The target is a TF-B3 domain-containing protein from Morella rubra, possibly a single domain of it: MAAIACPMCGLETVEFREAFKKRLSREDIQGSHGVYIPLNDVAKLSERRLANENEVNLLFYDVQNNPWEMRLHQSPQGKHFLTGGWRQFVRVKNLITEGGTVTFYALRCPGCMENTGYTIGVLKLLGKPIIV

The starting design is a 79-residue minibinder: NLGKSNPRAIAFLRSFLRYQARELLEERGVSLEELAKILELIAEEIAESSRRNARPPYQIRLEDALRAAREVVEEMRRQ

Predicted complex (target, then binder):
Amino acid sequence: MAAIACPMCGLETVEFREAFKKRLSREDIQGSHGVYIPLNDVAKLSERRLANENEVNLLFYDVQNNPWEMRLHQSPQGKHFLTGGWRQFVRVKNLITEGGTVTFYALRCPGCMENTGYTIGVLKLLGKPIIV
Amino acid sequence: NLGKSNPRAIAFLRSFLRYQARELLEERGVSLEELAKILELIAEEIAESSRRNARPPYQIRLEDALRAAREVVEEMRRQ
Repeated sequence: MAAIACPMCGLETVEFREAFKKRLSREDIQGSHGVYIPLNDVAKLSERRLANENEVNLLFYDVQNNPWEMRLHQSPQGKHFLTGGWRQFVRVKNLITEGGTVTFYALRCPGCMENTGYTIGVLKLLGKPIIV
Repeated sequence: NLGKSNPRAIAFLRSFLRYQARELLEERGVSLEELAKILELIAEEIAESSRRNARPPYQIRLEDALRAAREVVEEMRRQ
């Protein structure tokens, strides 16, 4: 489902803010663990403490507003991985080359300033100027 | 073809383009002419990717994406 209107304000618009960028490794694309999220960036995806909970379900949207259900999972070694829909996201978005960068955005209602979700954006402008 | 883009997908695209416009103007200092070219390239890529990757209710027509980009540029011009 597309992103819904803000439950507090009823606004259907959102503000994008960059949460972090992730340069994809071969393991992020091809491995079985999902995409590795460094500890500093984990807090930007969840205000809940994952150290007290092993897994958090998160709803992401792509830039076309398609929903992608994923799980932020803490491994026994204390590392965090985004799993669930990540492998399908990789296939659908054709992320087959390591070194590509995805941007994680936090979405916020401009009226009440509450977080309303996240977006994963993929830069695929090969052969064109990088966004200035 | 009378197919239409999903209104929420267009609103989402417009919000994304506003973010990109502000970043380009404030962080990179591009001209409005450069902004218009860049936003249209971004809108075109998103619409093309939408046709390959999205289910029908979320597809974005190229015409609608380009209109959104032009409208965002005009918003920035008035600021």

The site centres on a largely hydrophobic patch formed by target V14, F16, V63, Y105 and L107, which the binder's first helix covers with F12, S15, F16 and Y19. The second helix and a loop of the binder meet a more polar stretch, target Q64 to P67, along with target V92. All structures and outcomes described here are a computational model's view of the interface, not laboratory measurements.

## Mutant 1: A9→T

Binder A9, in the first helix, grazes target Q64 and N65. On this prediction, A9→T would make binding stronger, and the swap is carried forward. T9 only brushes target Q64, while binder Y58 trades target M1 for N65. These small shifts do not clearly explain the gain.

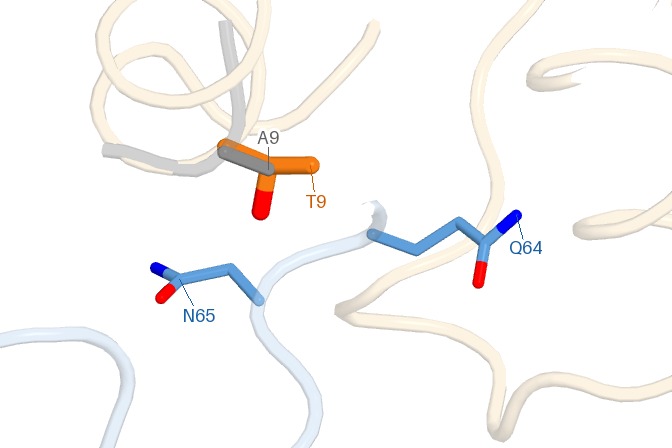
A9→T beside target Q64 and N65, with the old side chain gray, the new one orange and target residues blue. The close-ups each come from a single predicted structure, whose polar contacts are dashed; a bond that most other predictions lack is treated as absent in the text.

## Mutant 2: N53→E

Binder N53, in the second helix, rests on target V92. With N53→E, the modelled complex stays about as stable, and the swap is not kept. E53 adds a salt bridge to target K93, and binder S49 replaces the I46 backbone in hydrogen bonding to target Q64. Binder Y58 leaves target N65, so gains and losses may cancel.

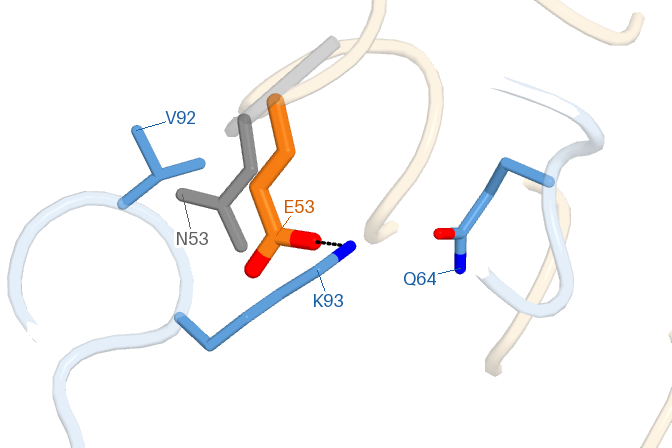
N53→E with target Q64, V92 and K93.

## Mutant 3: I38→L

Binder I38, in the second helix, has no lasting target contact. When I38→L enters the binder, predicted affinity holds, and I38 stays. Leucine is equally unengaged, probably because this position lies outside the interface.

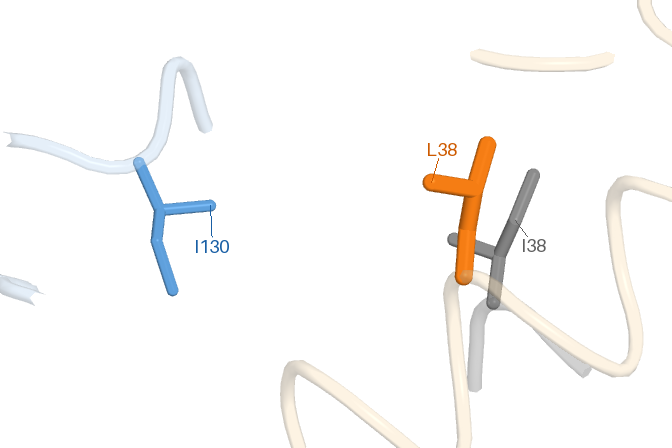
I38→L with target I130.

## Mutant 4: F16→Q + Y58→L

Binder F16 lies against target F16, V63 and Y105, and loop residue Y58 against target A2 and N65 to P67. Computed against the best design so far, the pair is strongly negative for binding. No reliable binding arrangement emerges. A polar glutamine plausibly suits the hydrophobic patch poorly, but this mutant cannot separate the two swaps.

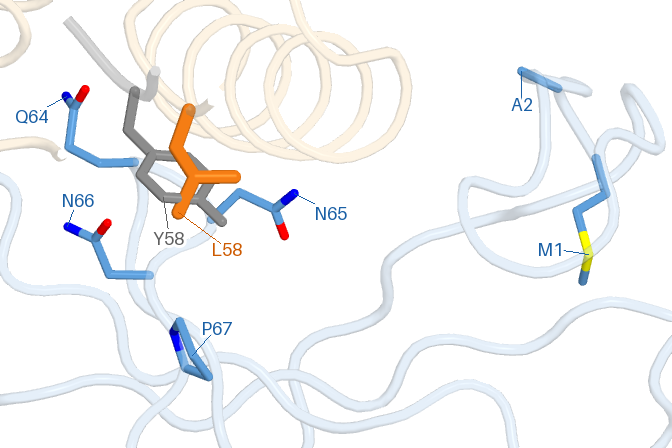
Y58→L with target M1, A2 and Q64 to P67.

## Mutant 5: F16→V + Y19→K

Binder F16 and Y19, one helical turn apart, both touch target F16 and Y105. The prediction is that these swaps would make binding far weaker. The binder can no longer be placed with confidence, possibly because a short valine and a charged lysine cannot jointly replace two rings on an aromatic surface.

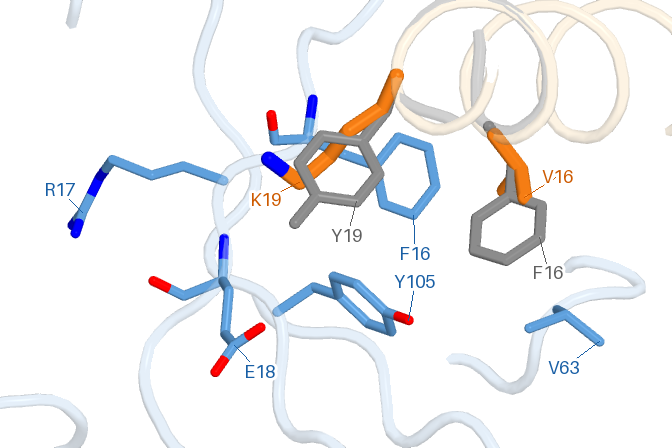
F16→V + Y19→K, laid onto the earlier design's pose, with target F16, R17, V63 and Y105.

## Mutant 6: F12→V

Binder F12 spans target V14, F16, V63, N65 and L107. Owing to F12→V, the modelled complex weakens. Valine reaches only target F16 and N65, and binder S50 loses target Q64. A small, β-branched side chain probably fills this space poorly and is less suited to a helix.

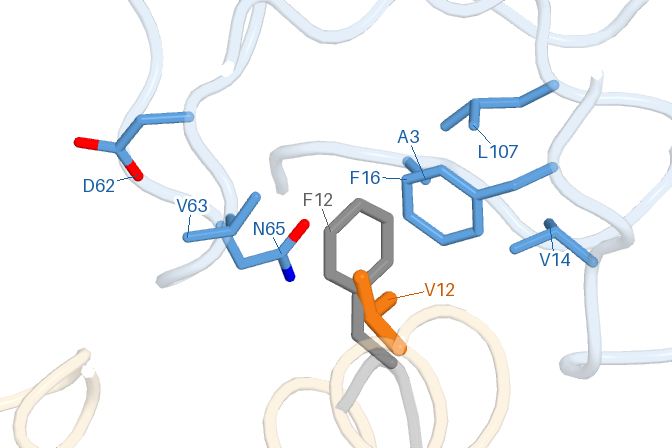
F12→V with target V14, F16, V63, N65 and L107.

## Mutant 7: F16→L + Q20→R

Binder F16 sits on target F16, V63 and Y105, while Q20, a turn further on, just reaches that tyrosine. With both swaps in the binder, expected affinity falls sharply. The model finds no convincing placement. Arginine may contribute, although the loss of binder F16 is common to this mutant and mutants 4 and 5.

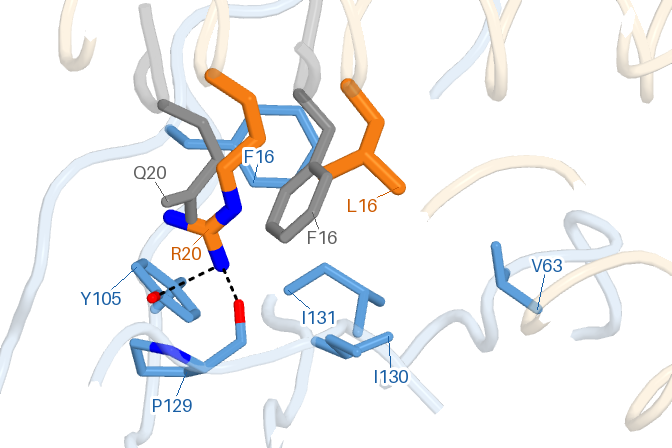
F16→L + Q20→R with target F16, V63 and Y105.

## Mutant 8: Y58→G

Binder Y58 lies across target A2, N65, N66 and P67. Relative to the best design so far, Y58→G is computed to be positive for binding, and it is kept alongside T9. The ring's contacts give way to a backbone hydrogen bond with target N66. Glycine's flexibility may let the loop approach this polar edge more comfortably.

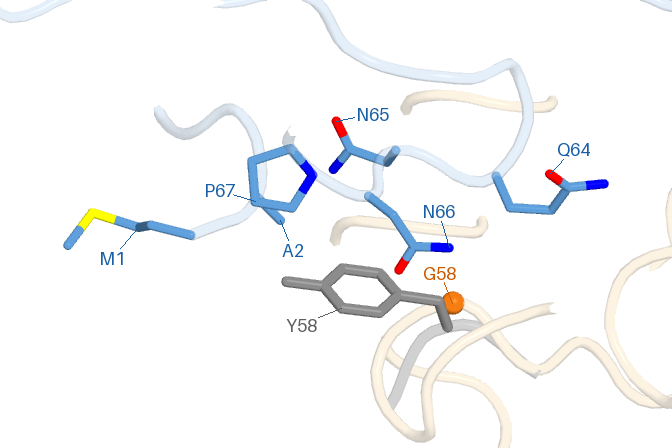
Y58→G with target A2, N65, N66 and P67.

## Mutant 9: I42→V

Binder I42, in the second helix, touches target I130. As predicted here, I42→V would leave binding much the same, so I42 remains. Valine meets target L123 instead, apparently exchanging one hydrophobic contact for a comparable one.

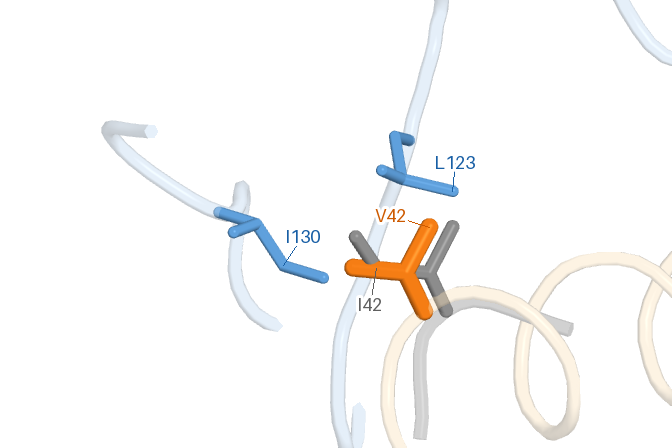
I42→V with target L123 and I130.

## Mutant 10: T9→H + L41→W

Binder T9 skims target Q64 and N65, and L41, in the second helix, leans on target L125. These swaps together weaken the predicted complex. H9 hydrogen bonds to the backbone of target Q64, while W41 only grazes target K124. Losing the leucine pairing may outweigh the new bond, though either swap could be responsible.

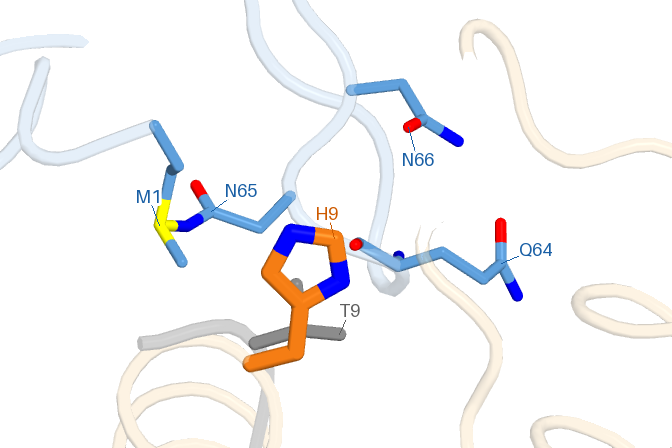
T9→H with target M1, Q64, N65 and N66.

## Mutant 11: S15→N + Y19→F

Binder S15 touches target V14 and F16 and hydrogen bonds to that valine's backbone; binder Y19 contacts target F16, R17 and Y105. When both are replaced, predicted affinity falls. N15 keeps the packing without the hydrogen bond, and F19 loses target R17. Either missing hydroxyl could account for the decline.

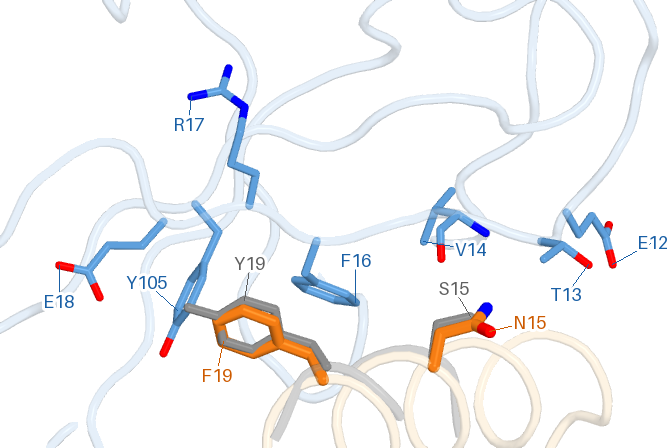
S15→N + Y19→F with target V14, F16, R17 and Y105.

## Mutant 12: S15→F

Binder S15, bonded to the backbone of target V14, now changes alone. The computed outcome against the best design so far is strongly negative. F15 loses serine's contacts, and both it and binder F12 now touch target I4. The ring is probably too large for this close approach and disturbs how the helix sits.

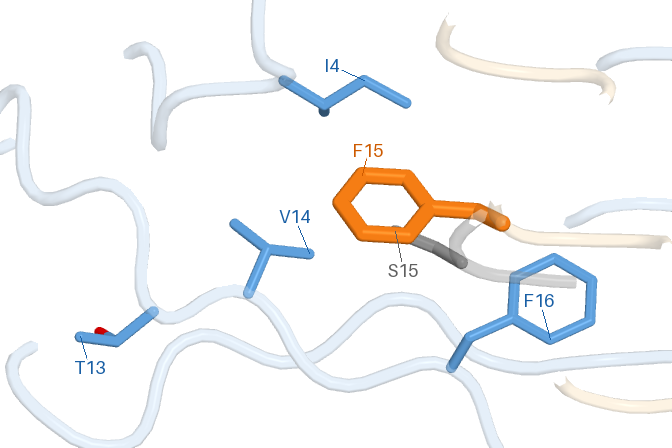
S15→F with target I4, T13, V14 and F16.

## Mutant 13: L41→M

Binder L41 rests against target L125. On this prediction, L41→M would make little difference to binding, and it is not adopted. Methionine makes only glancing contact with the same residue, suggesting that tight packing here contributes little.

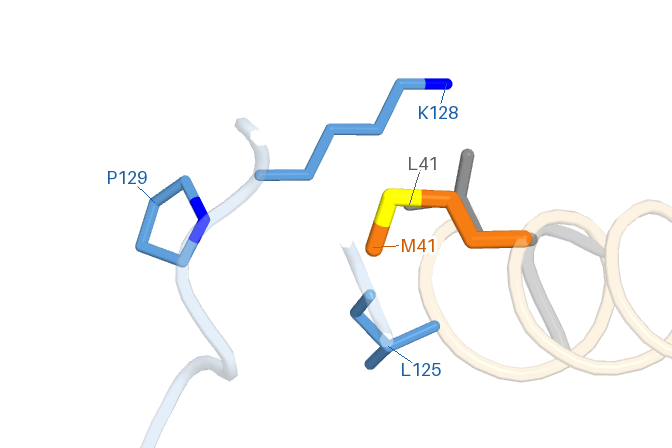
L41→M with target L125, K128 and P129.

## Mutant 14: Y19→E

Binder Y19 covers target F16, R17 and Y105. Owing to Y19→E, the modelled complex weakens greatly. No dependable interface remains. Glutamate lacks a broad ring, and burying its charge against aromatic side chains is probably costly.

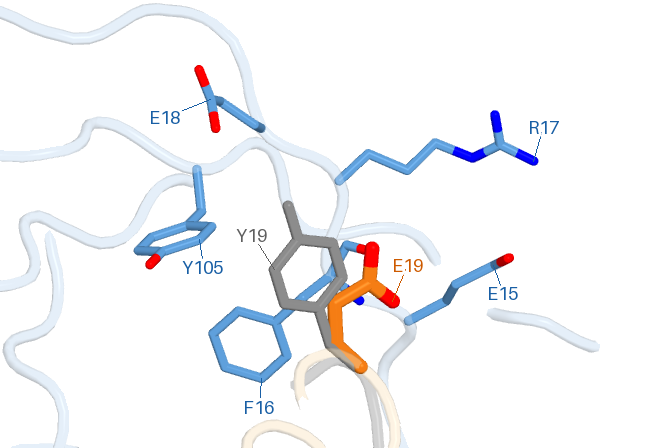
Y19→E, laid onto the earlier design's pose, with target E15 to E18 and Y105.

## Mutant 15: I46→M

Binder I46, in the second helix, contacts target V63, Q64 and L123, and its backbone hydrogen bonds to that glutamine. With methionine in its place, expected affinity falls. M46 retains only target V63, so isoleucine's compact, branched shape seems the better fit.

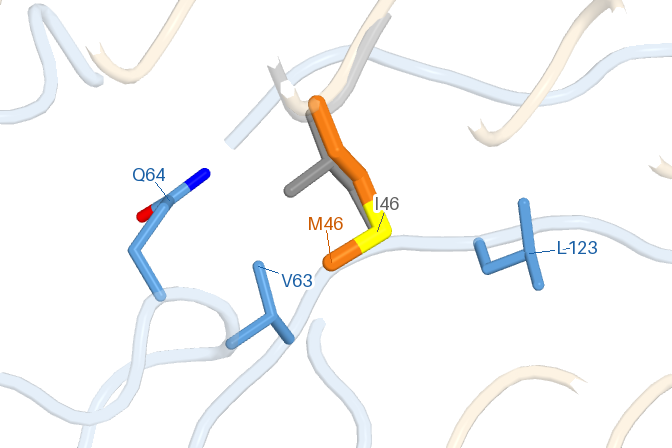
I46→M with target V63, Q64 and L123.

## Mutant 16: S50→F

Binder S50, one turn along, also touches target Q64. Compared with the best design so far, S50→F is computed to be negative for binding. F50 still meets target Q64, but that residue loses its bond to the binder's I46 backbone, perhaps because the ring crowds it.

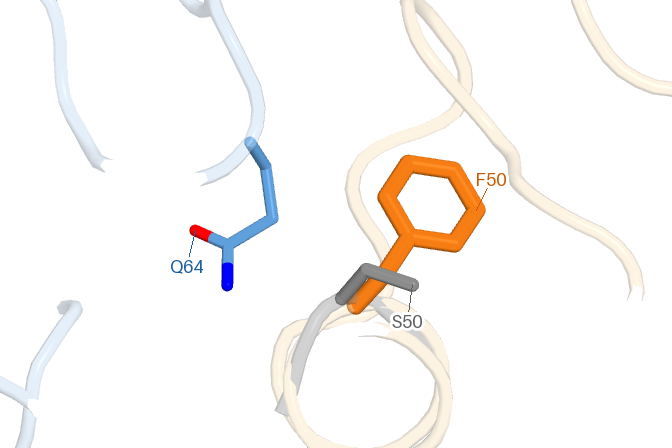
S50→F with target Q64.

## Mutant 17: F12→L

Binder F12 now contacts target A3, V14, F16, V63, N65 and L107. In the model, F12→L would leave binding about the same, and F12 is retained. Leucine keeps only target F16 and N65, as valine does, but binder T9 settles against target Q64 and N65. That compensation, or leucine's greater size and helix preference, may explain why it fares better than valine.

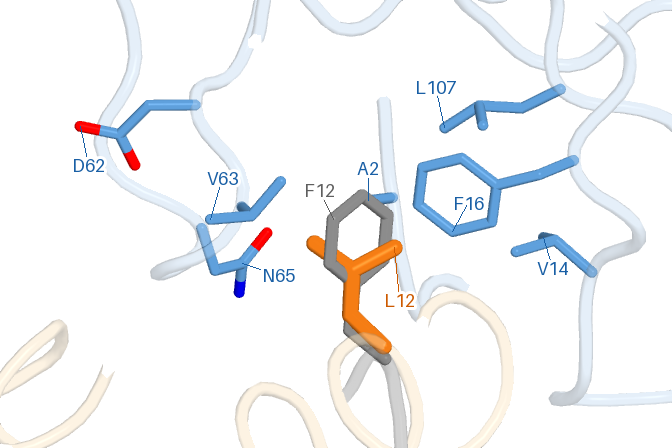
F12→L with target V14, F16, V63, N65 and L107.

## Mutant 18: N53→E + P57→S

Binder N53 lies on target V92, and loop residue P57 scarcely reaches target N66. Through these swaps, the predicted complex strengthens, and both are carried forward. S57 hydrogen bonds to target N66, and E53 forms a salt bridge with target K93 despite the like charge of nearby target D62. Binder S49 again takes over the bond to target Q64 from binder I46. Since N53→E alone is neutral in an earlier background, the gain probably depends on S57 or on the combination.

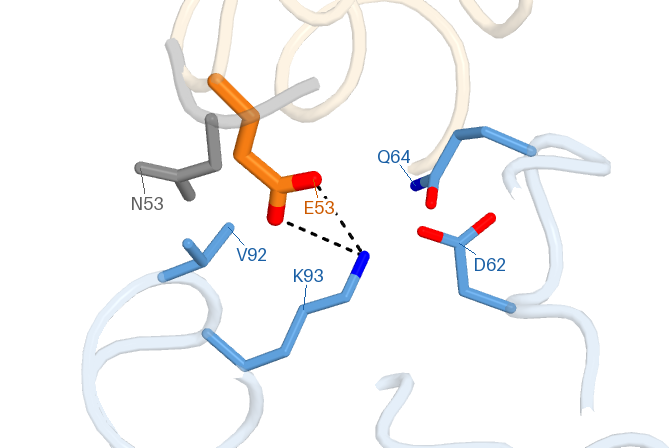
N53→E with target D62, Q64, V92 and K93.

## Mutant 19: A11→R

Binder A11, in the first helix, makes no persistent target contact. When A11→R is introduced, predicted affinity holds, and the swap is not kept. R11 forms a salt bridge with target E12, which may add little because exposed charges are already well hydrated.

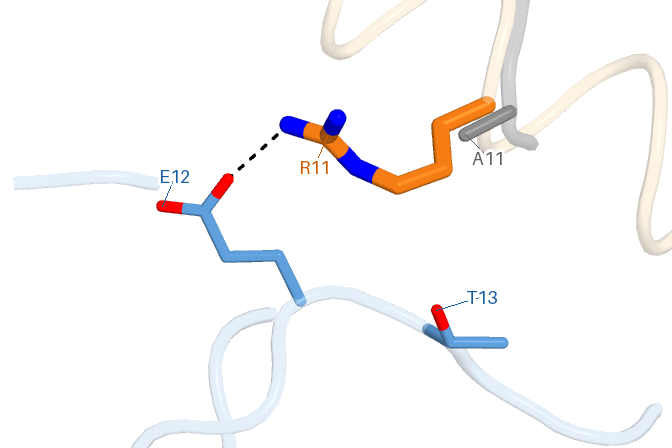
A11→R with target E12 and T13.

## What the target favors

The best design overall is mutant 18, which carries A9→T + N53→E + P57→S + Y58→G and is predicted to bind far better than the start: NLGKSNPRTIAFLRSFLRYQARELLEERGVSLEELAKILELIAEEIAESSRREARPSGQIRLEDALRAAREVVEEMRRQ

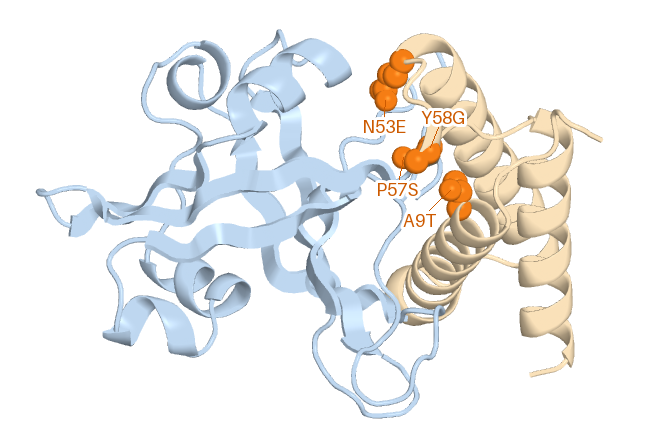
The whole final complex, with the target pale blue, the binder pale orange and side chains that differ from the start as orange spheres.

The predictions favor a first helix that lays large hydrophobic side chains over target F16, V63 and Y105. Aromatic residues appear best at binder positions 16 and 19, although position 16 is only ever changed alongside another. Position 12 accepts phenylalanine or leucine, and position 15 suits a small serine that bonds to the backbone of target V14.

At the polar edge, the predictions favor binder I46 and a small residue at 50 beside target Q64. They also favor a loop whose S57 and G58 hydrogen bond to target N66, accompanied by binder E53 opposite target K93. Threonine is preferred to alanine at binder position 9, for no evident structural reason.

Conservative swaps at binder positions 38, 41 and 42, or an added salt bridge alone, leave predicted binding about level. The changes the predictions argue against are bulky rings at 15 or 50, valine at 12, methionine at 46, and removal of the aromatic rings at 16 and 19.